The starting design was an antibody Fv set against a largely helical face of an HTH cro/C1-type domain-containing protein from Gluconobacter. Every structure and binding effect described here was predicted by computer, and none was measured.

Target sequence: MPNLTKIIARNVKALRLERDLTISIFAAKAFLSEELVSEIEEGIHRPTPEELLQISEAFQISPSRLLSDH

Starting design: VH: EVQLVESGGDLVKPGGSLKLSCAASGFTFSYYLMSWVRQTPDKRLEWVATISPSSVNIYYPDTVKGRFTISRDNAKNTLYLQMSSLKSEDTAMYYCTRGPYSVVPVPDPKDYWGQGTSVTVSS VL: NIMMTQSPSSLAVSAGEKVTMNCKSSQSLPEELKWLIYVAWYQQKPGQSPKLLIYWYTKRASGVPDRFTGSGSGTDFTLTISSVQTEDLAVYYCHQSSILGPWTFGGGTKLEIK

Co-folded model of the target and the binder:
């Protein structure tokens, strides 16, 4: 089974870089700390449902895109 | 003190339209997922619509999809429900709700429900 | 469609008795997504709007007495009132949602006090 934490990590990093956002700017948009964003992108921390909402709102996407292995 | 006050409920004929409003106060409205939930005359609760803080994510059950539109104005702290093609089965008390989901973590989150606004669809 | 089946539809007990109510969801999310599912219980007293009792399966909302206990996981959930008080006369609803949807309510359990 694919590791969901790693799928989310890959998707968050890819979406952030696609939008040309630094970790600092993205963290501020999402109301998250820079440390937490780094941990998410490194696959160390799986976002809570609330954190997934914060991320998807900051990216202006559906939360389901963060969970997709495509 | 969190308050949600619904308005705009009325008696309408089948096929008619109606716009409901919900005035929110006592919390930062723009942080929260907001919903409409209805209670039909047989006391069943039915979710009607949900909108995310930025309005980017909007969800409906099949029973109202295409007929109802949820929207929000974060500057006015107001949630809306535009209803069209109304049917007799849309007769209900419509509640504005603030659920547990927020884009800013809060300690001890609670949902809040308004008192409701009554919609009757009848010939 | 996702359905929540709630049982019993009604019951009557004496004050001080223990009450258990059940909900079963027809939803079957993959195991890896079940952590996204949110389960809550609501109380609706006569003439009032619904009030949150239990959220995230087991957590009591602020101000809810200790006699109310939520339990269960996945698709099967239980609300227990350890020693019913006369003020507990209400209809109780279970609710399931996630940030992905769907949002559904059970049909309710009406609790009466003899």
């Amino acid at each position: 089974m694919p590791n969901l934490t790693k799928i989310i990590a890959r998707n968050v990093k890819a979406l952030r870089l696609e939008r040309d956002l630094t970790i600092s700017i993205f963290a501020a948009k999402a109301f998250l700390s820079e440390e937490l964003v780094s941990e998410i992108e490194e696959g160390i921390h799986r976002p809570t449902p609330e954190e997934l909402l914060q991320i998807s709102e900051a990216f202006q996407i559906s939360p389901s895109r963060l969970l997709s292995d495509h | 003190e969190v308050q949600l006050v619904e308005s705009g409920g009325d008696l309408v004929k089948p096929g008619g339209s109606l716009k409901l409003s919900c005035a929110a106060s006592g919390f930062t409205f723009s942080y929260y997922l907001m919903s409409w939930v209805r209670q039909t005359p047989d006391k069943r609760l039915e979710w009607v619509a949900t909108i995310s803080p930025s309005s980017v994510n909007i969800y409906y059950p099949d029973t109202v999809k295409g007929r109802f539109t949820i929207s929000r104005d974060n500057a006015k702290n107001t949630l809306y429900l535009q209803m069209s093609s109304l049917k007799s089965e849309d007769t209900a008390m419509y509640y504005c709700t603030r659920g547990p989901y927020s884009v800013v973590p809060v300690p001890d989150p609670k949902d809040y429900w308004g008192q409701g606004t009554s919609v009757t669809v009848s010939s | 469609n996702i359905m929540m089946t709630q049982s019993p539809s009604s019951l009557a007990v004496s004050a001080g008795e223990k009450v258990t109510m059940n909900c079963k969801s027809s939803q079957s999310l993959p195991e890896e997504l079940k952590w996204l599912i949110y389960v809550a219980w609501y109380q609706q007293k006569p003439g009032q709007s619904p009030k949150l009792l239990i959220y995230w399966y087991t957590k009591r909302a602020s101000g809810v007495p200790d006699r109310f206990t939520g339990s269960g996981s996945g698709t099967d959930f239980t609300l227990t009132i350890s020693s019913v008080q006369t003020e507990d006369l209400a209809v109780y609803y279970c609710h399931q949602s996630s940030i992905l949807g769907p949002w559904t309510f059970g049909g309710g359990t009406k609790l009466e006090i003899k």

Residues are numbered sequentially along each chain, not by an antibody scheme. Heavy-chain CDR-H2 made hydrogen bonds to target Glu57, Gln60 and the Ile61 backbone, while CDR-H3 lay against target Phe31, Leu53, Gln54 and Glu57. Light-chain CDR-L1 and CDR-L3 covered a mostly nonpolar patch around target Pro49, Leu52 and Pro63. This design was the first lead.

## Round 1: N57Y and V103N

Heavy-chain N57Y replaced an asparagine hydrogen-bonded to the target's Ile61 backbone, and heavy-chain V103N replaced a valine nestled among target Phe31, Leu53, Gln54 and Glu57. The pair was expected to hurt greatly. No reliable binding pose emerged. Tyrosine may have been too bulky, or asparagine too polar for the valine's partly greasy surroundings.

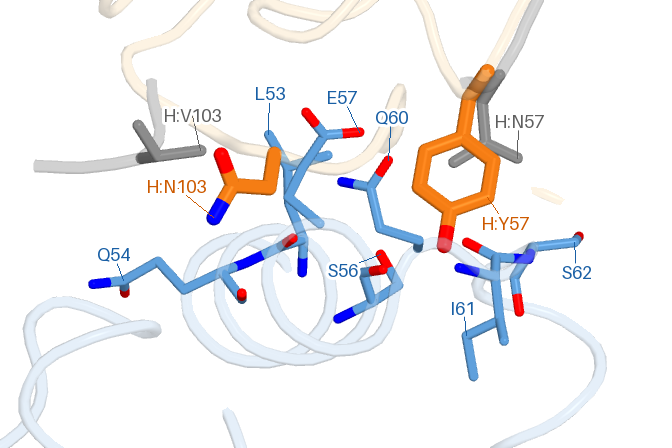
Heavy-chain V103N and N57Y are overlaid on the earlier pose, with old side chains gray, new ones orange, and target residues, including Leu53, Glu57 and Ile61, blue. Each close-up shows one of several predicted models, with close polar atoms joined by dashes; only those that persist from model to model count as bonds in the text.

## Round 2: V56I, P100L and K110Y

The heavy chain took V56I, P100L and K110Y. Its Val56 had rested on target Gln60, its Pro100 had grazed target Glu50, and its Lys110 had lacked a steady partner. A much weaker binder was expected. The variant could not be placed with confidence, leaving the cause unclear.

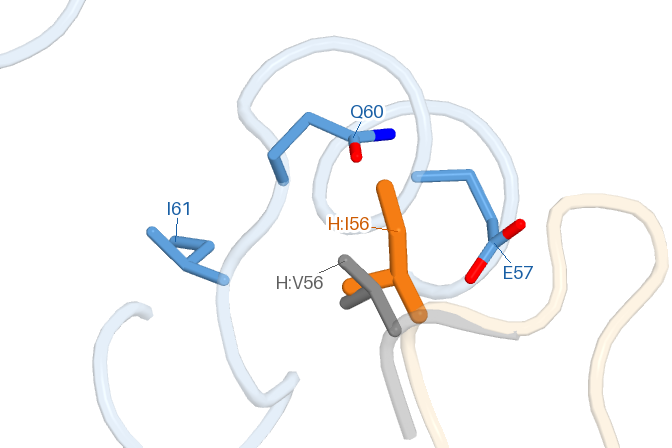
Heavy-chain V56I is overlaid on the earlier pose near target Glu57, Gln60 and Ile61.

## Round 3: P53Q and L33F

Heavy-chain P53Q removed a proline lying against target Glu57, and light-chain L33F enlarged a leucine that skimmed target Leu4 and Leu67. These substitutions were expected to hurt. The pose was uncertain, though losing the rigid proline might have loosened CDR-H2.

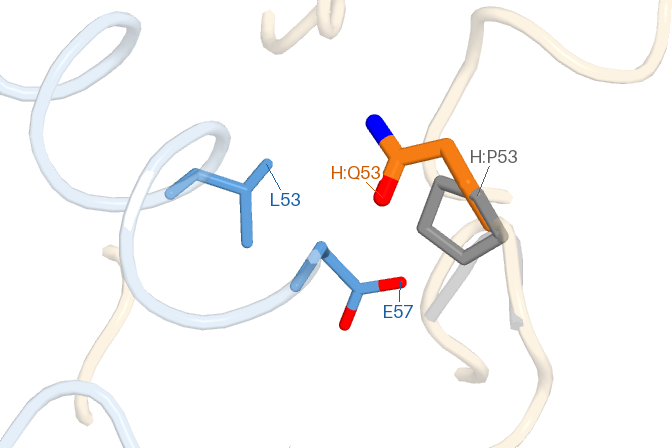
Heavy-chain P53Q is shown with target Leu53 and Glu57.

## Round 4: V104M and W35Y

Heavy-chain V104M changed a valine touching target Phe31. Light-chain W35Y changed a tryptophan spread across target Leu4, Arg46 through Pro49, and Leu52. The variant was expected to be a much stronger binder and became the current lead.

The methionine stayed on Phe31. The tyrosine kept target Arg46, Thr48 and Pro49 and added a hydrogen bond to the Pro47 backbone. Elsewhere, heavy-chain Asn57 met target Ser62, and light-chain Glu32 met target Leu4. A smaller ring with a hydroxyl plausibly suited this target loop by combining packing with a polar anchor, but neither substitution was tested alone.

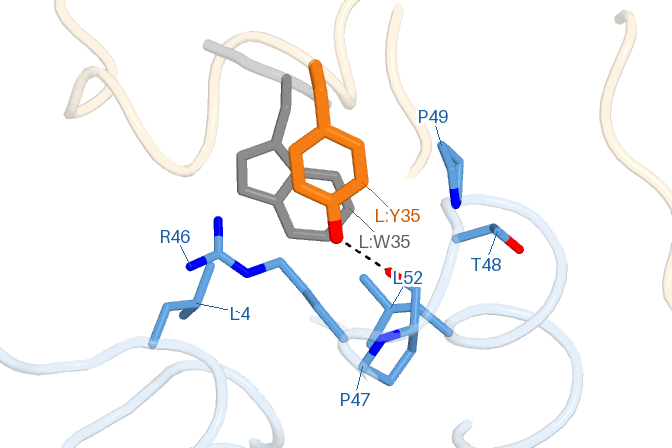
Light-chain W35Y appears beside target Leu4, Arg46, Pro47, Thr48 and Pro49.

## Round 5: L33M and W56K

Heavy-chain L33M altered a contact with target Leu53, while light-chain W56K replaced a CDR-L2 tryptophan that had no stable hold on the target. Together they were expected to help, and both were carried forward.

The methionine kept the Leu53 contact, and the lysine formed a salt bridge with target Glu50. Light-chain Tyr38 gained a hydrogen bond to that glutamate and contact with target Pro49, while heavy-chain Val103 regained target Phe31. Giving an acidic side chain a positive partner was a likely source of the gain, although the methionine may have contributed.

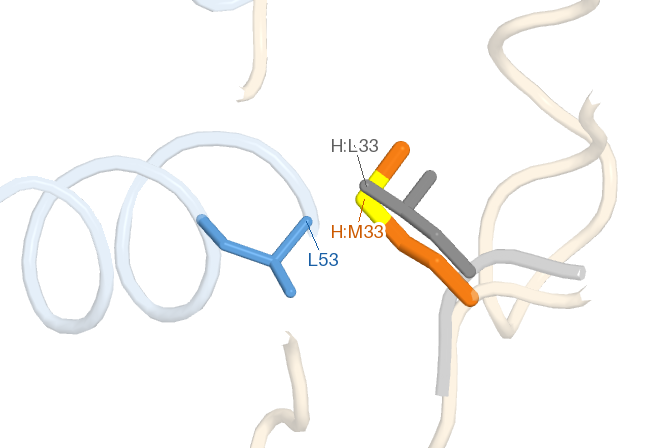
Heavy-chain L33M is drawn with target Leu53.

## Round 6: S52I and N57D

Heavy-chain S52I and N57D replaced residues hydrogen-bonded to target Glu57 and the Ile61 backbone, respectively. The asparagine had also touched target Ser62. Binding was expected to be far weaker than in the current lead.

The isoleucine lay on target Leu53, and the aspartate bonded to target Ser62 and touched Pro63. Both original hydrogen bonds vanished, as did the one from heavy-chain Ser54 to target Gln60, and heavy-chain Val103 left target Phe31 and Leu53. Neither new side chain normally donates a hydrogen bond, which probably undermined the polar network.

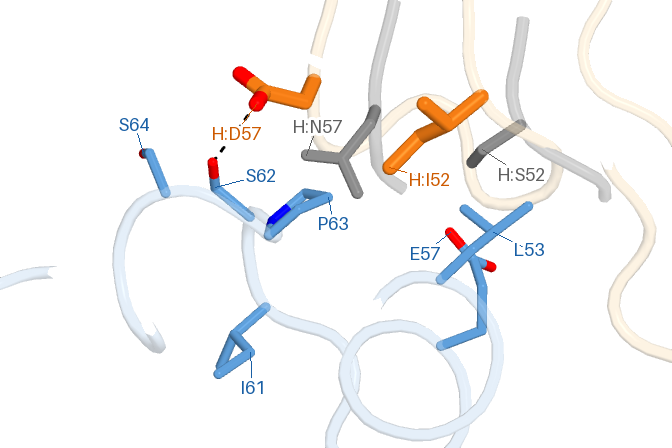
Heavy-chain N57D and S52I appear with target Leu53, Glu57, Ile61, Ser62 and Pro63.

## Round 7: N57M, V103H and L100W

Heavy-chain N57M changed the partner of target Ile61 and Ser62, and heavy-chain V103H changed the valine among target Phe31, Leu53, Gln54 and Glu57. Light-chain L100W replaced a leucine on target Pro63 and Ser64. The trio was expected to hurt badly. No dependable pose was found, perhaps because the new rings crowded sites fitted to smaller aliphatic groups.

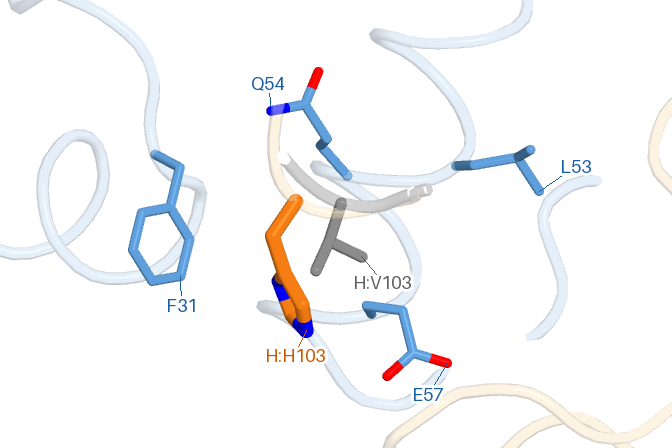
Heavy-chain V103H is shown among target Phe31, Leu53, Gln54 and Glu57.

## Round 8: P105M and I99V

Heavy-chain P105M replaced a proline against target Gln54, and light-chain I99V shortened an isoleucine spanning target Pro49, Leu52 and Pro63. The result was expected to be a weaker binder.

The methionine touched target Glu50 instead, and the valine reached only target Leu53. Heavy-chain Val103 lost target Leu53, and light-chain Glu32 lost target Leu4. The shorter side chain may have underfilled the nonpolar patch, or removing proline may have reshaped CDR-H3.

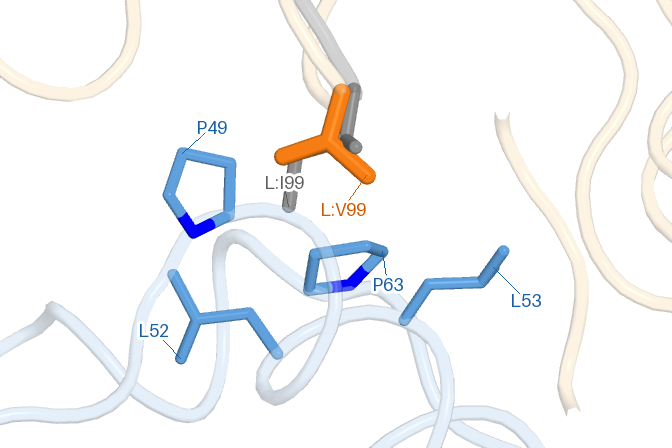
Light-chain I99V appears with target Pro49, Leu52, Leu53 and Pro63.

## Round 9: P53V, V56S and Y35W

Heavy-chain P53V and V56S altered contacts with target Glu57 and Gln60. Light-chain Y35W restored tryptophan where tyrosine had bonded to the target's Pro47 backbone. This combination was expected to hurt severely.

The tryptophan covered target Arg46, Thr48 and Pro49 without that bond. The new valine scarcely reached Glu57, and the serine stayed on Gln60. Heavy-chain Ser54 lost its bond to Gln60, and light-chain Leu33 left target Leu4. The loss fitted a role for the tyrosine hydroxyl, but the disturbed CDR-H2 could equally explain it.

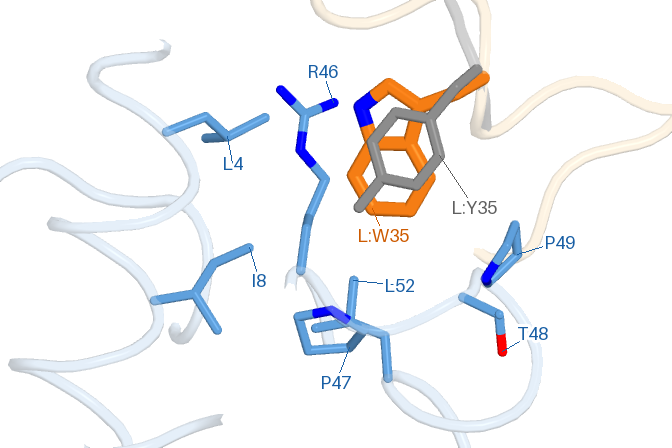
Light-chain Y35W is drawn near target Arg46, Pro47, Thr48 and Pro49.

## Round 10: L33V, Y35M and I99V

The light chain took L33V at its contact with target Leu4, Y35M along target Arg46 through Pro49, and I99V against target Pro49, Leu52 and Pro63. A far weaker binder was expected. Its placement was unreliable, but trimming three packing residues at once probably cost too much contact surface.

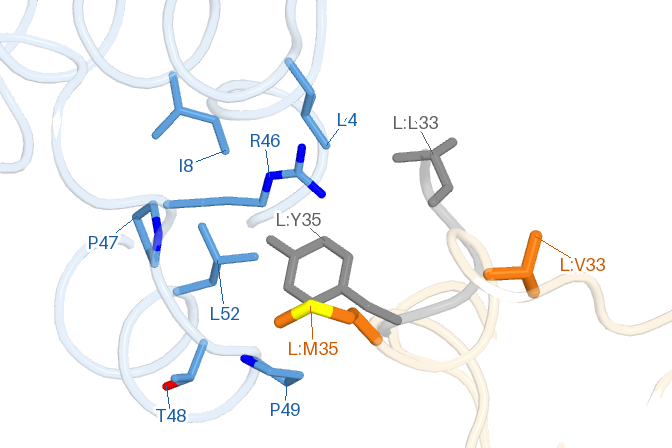
Light-chain Y35M and L33V are overlaid on the earlier pose near target Leu4, Pro47 and Pro49.

## Round 11: P100I, K110E and K34R

Heavy-chain P100I and K110E were combined with light-chain K34R, all at positions without lasting target contact. They were expected to help, and the variant became the current lead.

The new residues made no lasting contact either, so contacts did not explain the gain. An indirect effect on loop shape or charge balance was possible.

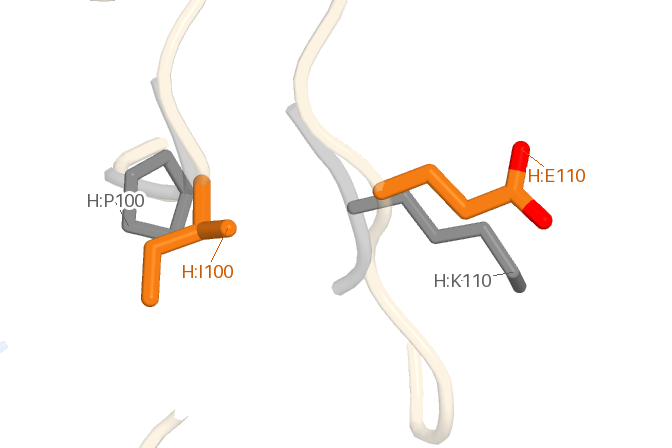
Heavy-chain P100I and K110E are shown, with no target residue near enough to draw.

## Round 12: L36E and I99F

Light-chain L36E replaced a leucine on target Pro49, and light-chain I99F replaced the isoleucine that now touched target Pro49, Leu52, Leu53 and Pro63. Against the current lead, the pair was expected to hurt greatly. No trustworthy pose resulted. Burying a charge beside proline may have been costly, and the phenyl ring may not have fitted.

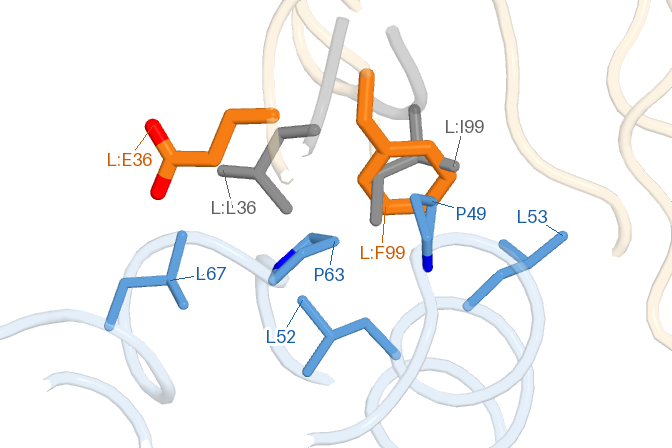
Light-chain I99F and L36E appear with target Pro49, Leu52, Leu53 and Pro63.

## Round 13: P53A, V56S and Y101F

Heavy-chain P53A and V56S shrank the residues on target Glu57 and Gln60, while heavy-chain Y101F changed a tyrosine brushing target Pro49 and Leu53. This design was expected to be a much weaker binder.

The alanine hardly met Glu57. The serine bonded to Glu57 and kept Gln60, the phenylalanine settled on Leu53, and heavy-chain Asn57 bonded to the target's Ser62 backbone. However, heavy-chain Met33 and Val103 both lost target Leu53, and the latter also lost packing against target Gln54. The new contacts apparently could not repay the lost ones.

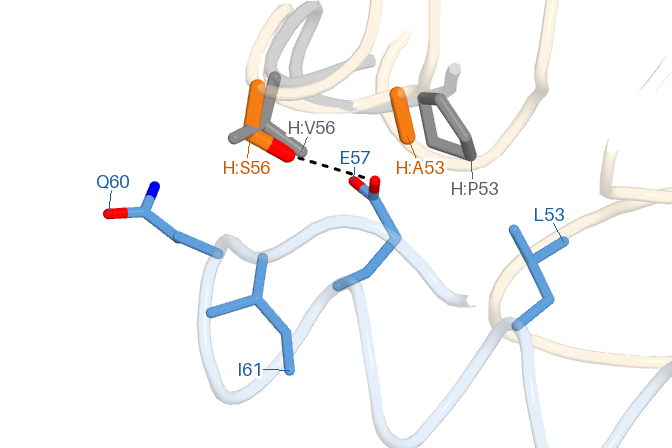
Heavy-chain V56S and P53A are shown with target Leu53, Glu57, Gln60 and Ile61.

## Round 14: M33F, S54N and L36E

Heavy-chain M33F changed a contact with target Leu53, heavy-chain S54N replaced a serine bonded to target Glu57 and Gln60, and light-chain L36E again replaced the leucine on target Pro49. The set was expected to hurt considerably. With no credible pose, crowding by the larger heavy-chain residues and a charge beside Pro49 both remained possible causes.

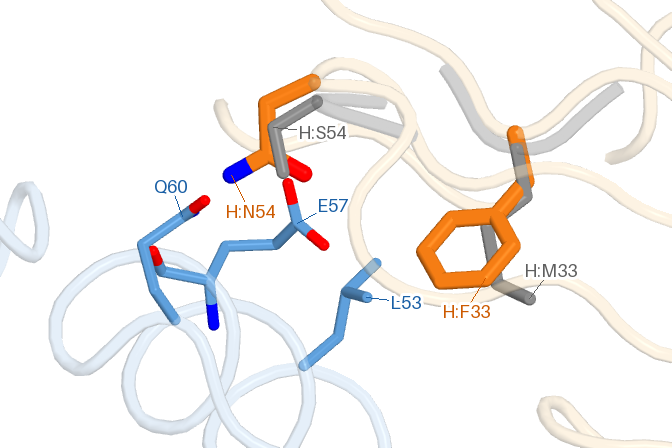
Heavy-chain S54N and M33F are overlaid on the earlier pose beside target Leu53, Glu57 and Gln60.

## Round 15: Y38F and I99L

Light-chain Y38F removed the hydroxyl from a tyrosine that touched target Pro49 and bonded to Glu50. Light-chain I99L reshaped the side chain among target Pro49, Leu52, Leu53 and Pro63. Binding was expected to be about unchanged, and the current lead was kept.

The phenylalanine held Pro49 but lost Glu50. The leucine kept all its partners except Pro49, which heavy-chain Tyr101 picked up. The hydrogen bond seemed dispensable here, perhaps because light-chain Lys56 still paired with target Glu50.

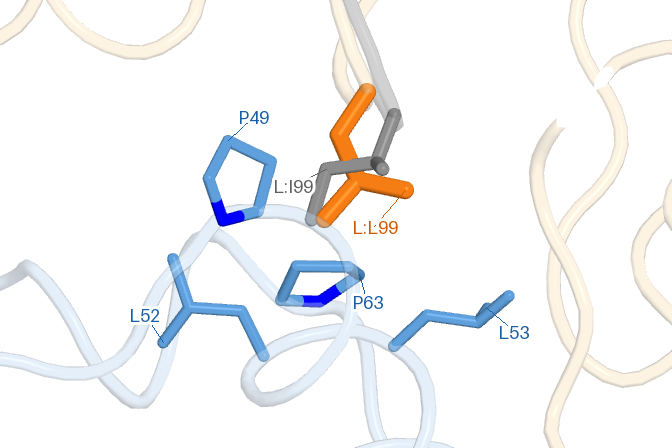
Light-chain I99L is drawn among target Pro49, Leu52, Leu53 and Pro63.

## Round 16: V56S, S102F and M104I

The heavy chain took V56S at its contact with target Gln60, S102F at a glancing contact with target Leu53 and Gln54, and M104I against target Phe31. The expectation was a much weaker binder.

The serine and isoleucine kept their partners, while the phenylalanine only skirted target Glu50, Leu53 and Gln54. Light-chain Leu100 gained target Leu67, but light-chain Glu32 lost target Leu4, and heavy-chain Ser54 lost its bond to target Gln60. Changes at such scattered sites suggested a shifted fit, with no single substitution clearly responsible.

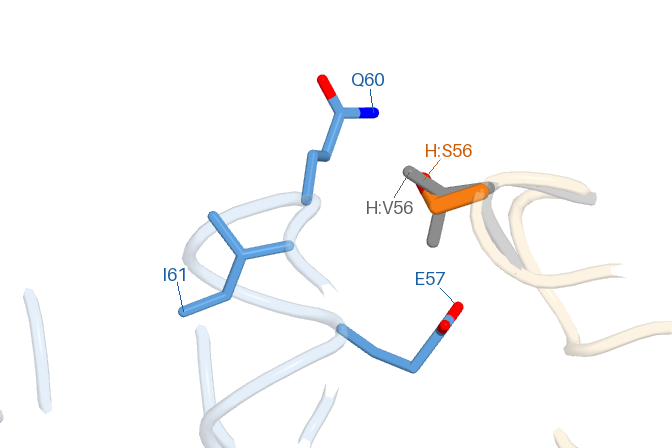
Heavy-chain V56S appears near target Glu57, Gln60 and Ile61.

## The final design

The best design came from round 11 and was expected to be a much stronger binder than the start. It carried heavy-chain L33M, P100I, V104M and K110E with light-chain K34R, W35Y and W56K, and its interface was predicted with confidence.

Final design: VH: EVQLVESGGDLVKPGGSLKLSCAASGFTFSYYMMSWVRQTPDKRLEWVATISPSSVNIYYPDTVKGRFTISRDNAKNTLYLQMSSLKSEDTAMYYCTRGIYSVMPVPDPEDYWGQGTSVTVSS VL: NIMMTQSPSSLAVSAGEKVTMNCKSSQSLPEELRYLIYVAWYQQKPGQSPKLLIYKYTKRASGVPDRFTGSGSGTDFTLTISSVQTEDLAVYYCHQSSILGPWTFGGGTKLEIK

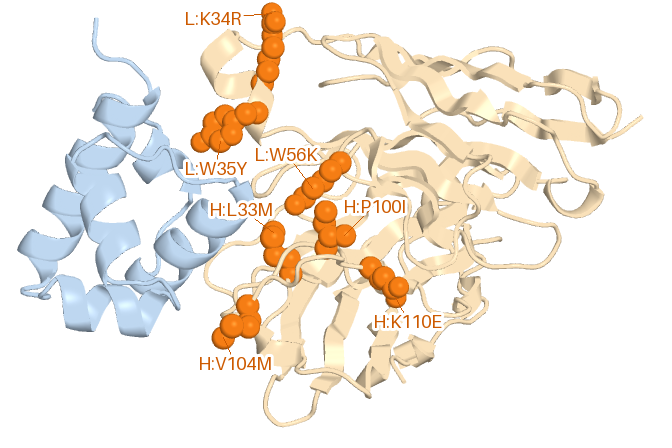
The whole final complex shows the target in pale blue and the binder in pale orange, with side chains that differ from the start as orange spheres.

## What this target wanted

The predictions favored a nonpolar center flanked by polar anchors. Heavy-chain Met33, Val103 and Met104 covered target Leu53 and Phe31, while light-chain Leu36, Ile99 and Leu100 covered the patch around target Pro49 and Pro63. Medium-sized nonpolar side chains suited these sites, and leucine appeared acceptable at light-chain position 99.

On one flank, the predictions favored small hydrogen-bond donors at heavy-chain Ser52, Ser54 and Asn57, facing target Glu57, Gln60 and Ile61, with heavy-chain Pro53 and Val56 packing alongside. On the other, they favored light-chain Tyr35 for the target's Pro47 backbone and a positive charge, light-chain Lys56, for target Glu50.

Every variant that altered CDR-H2 was expected to be a weaker binder. So were those with a polar residue at heavy-chain position 103, glutamate at light-chain position 36, valine at light-chain position 99, or an aromatic ring at heavy-chain position 33 or light-chain positions 99 or 100. Because substitutions always came in groups, these were patterns to avoid rather than verdicts on single residues.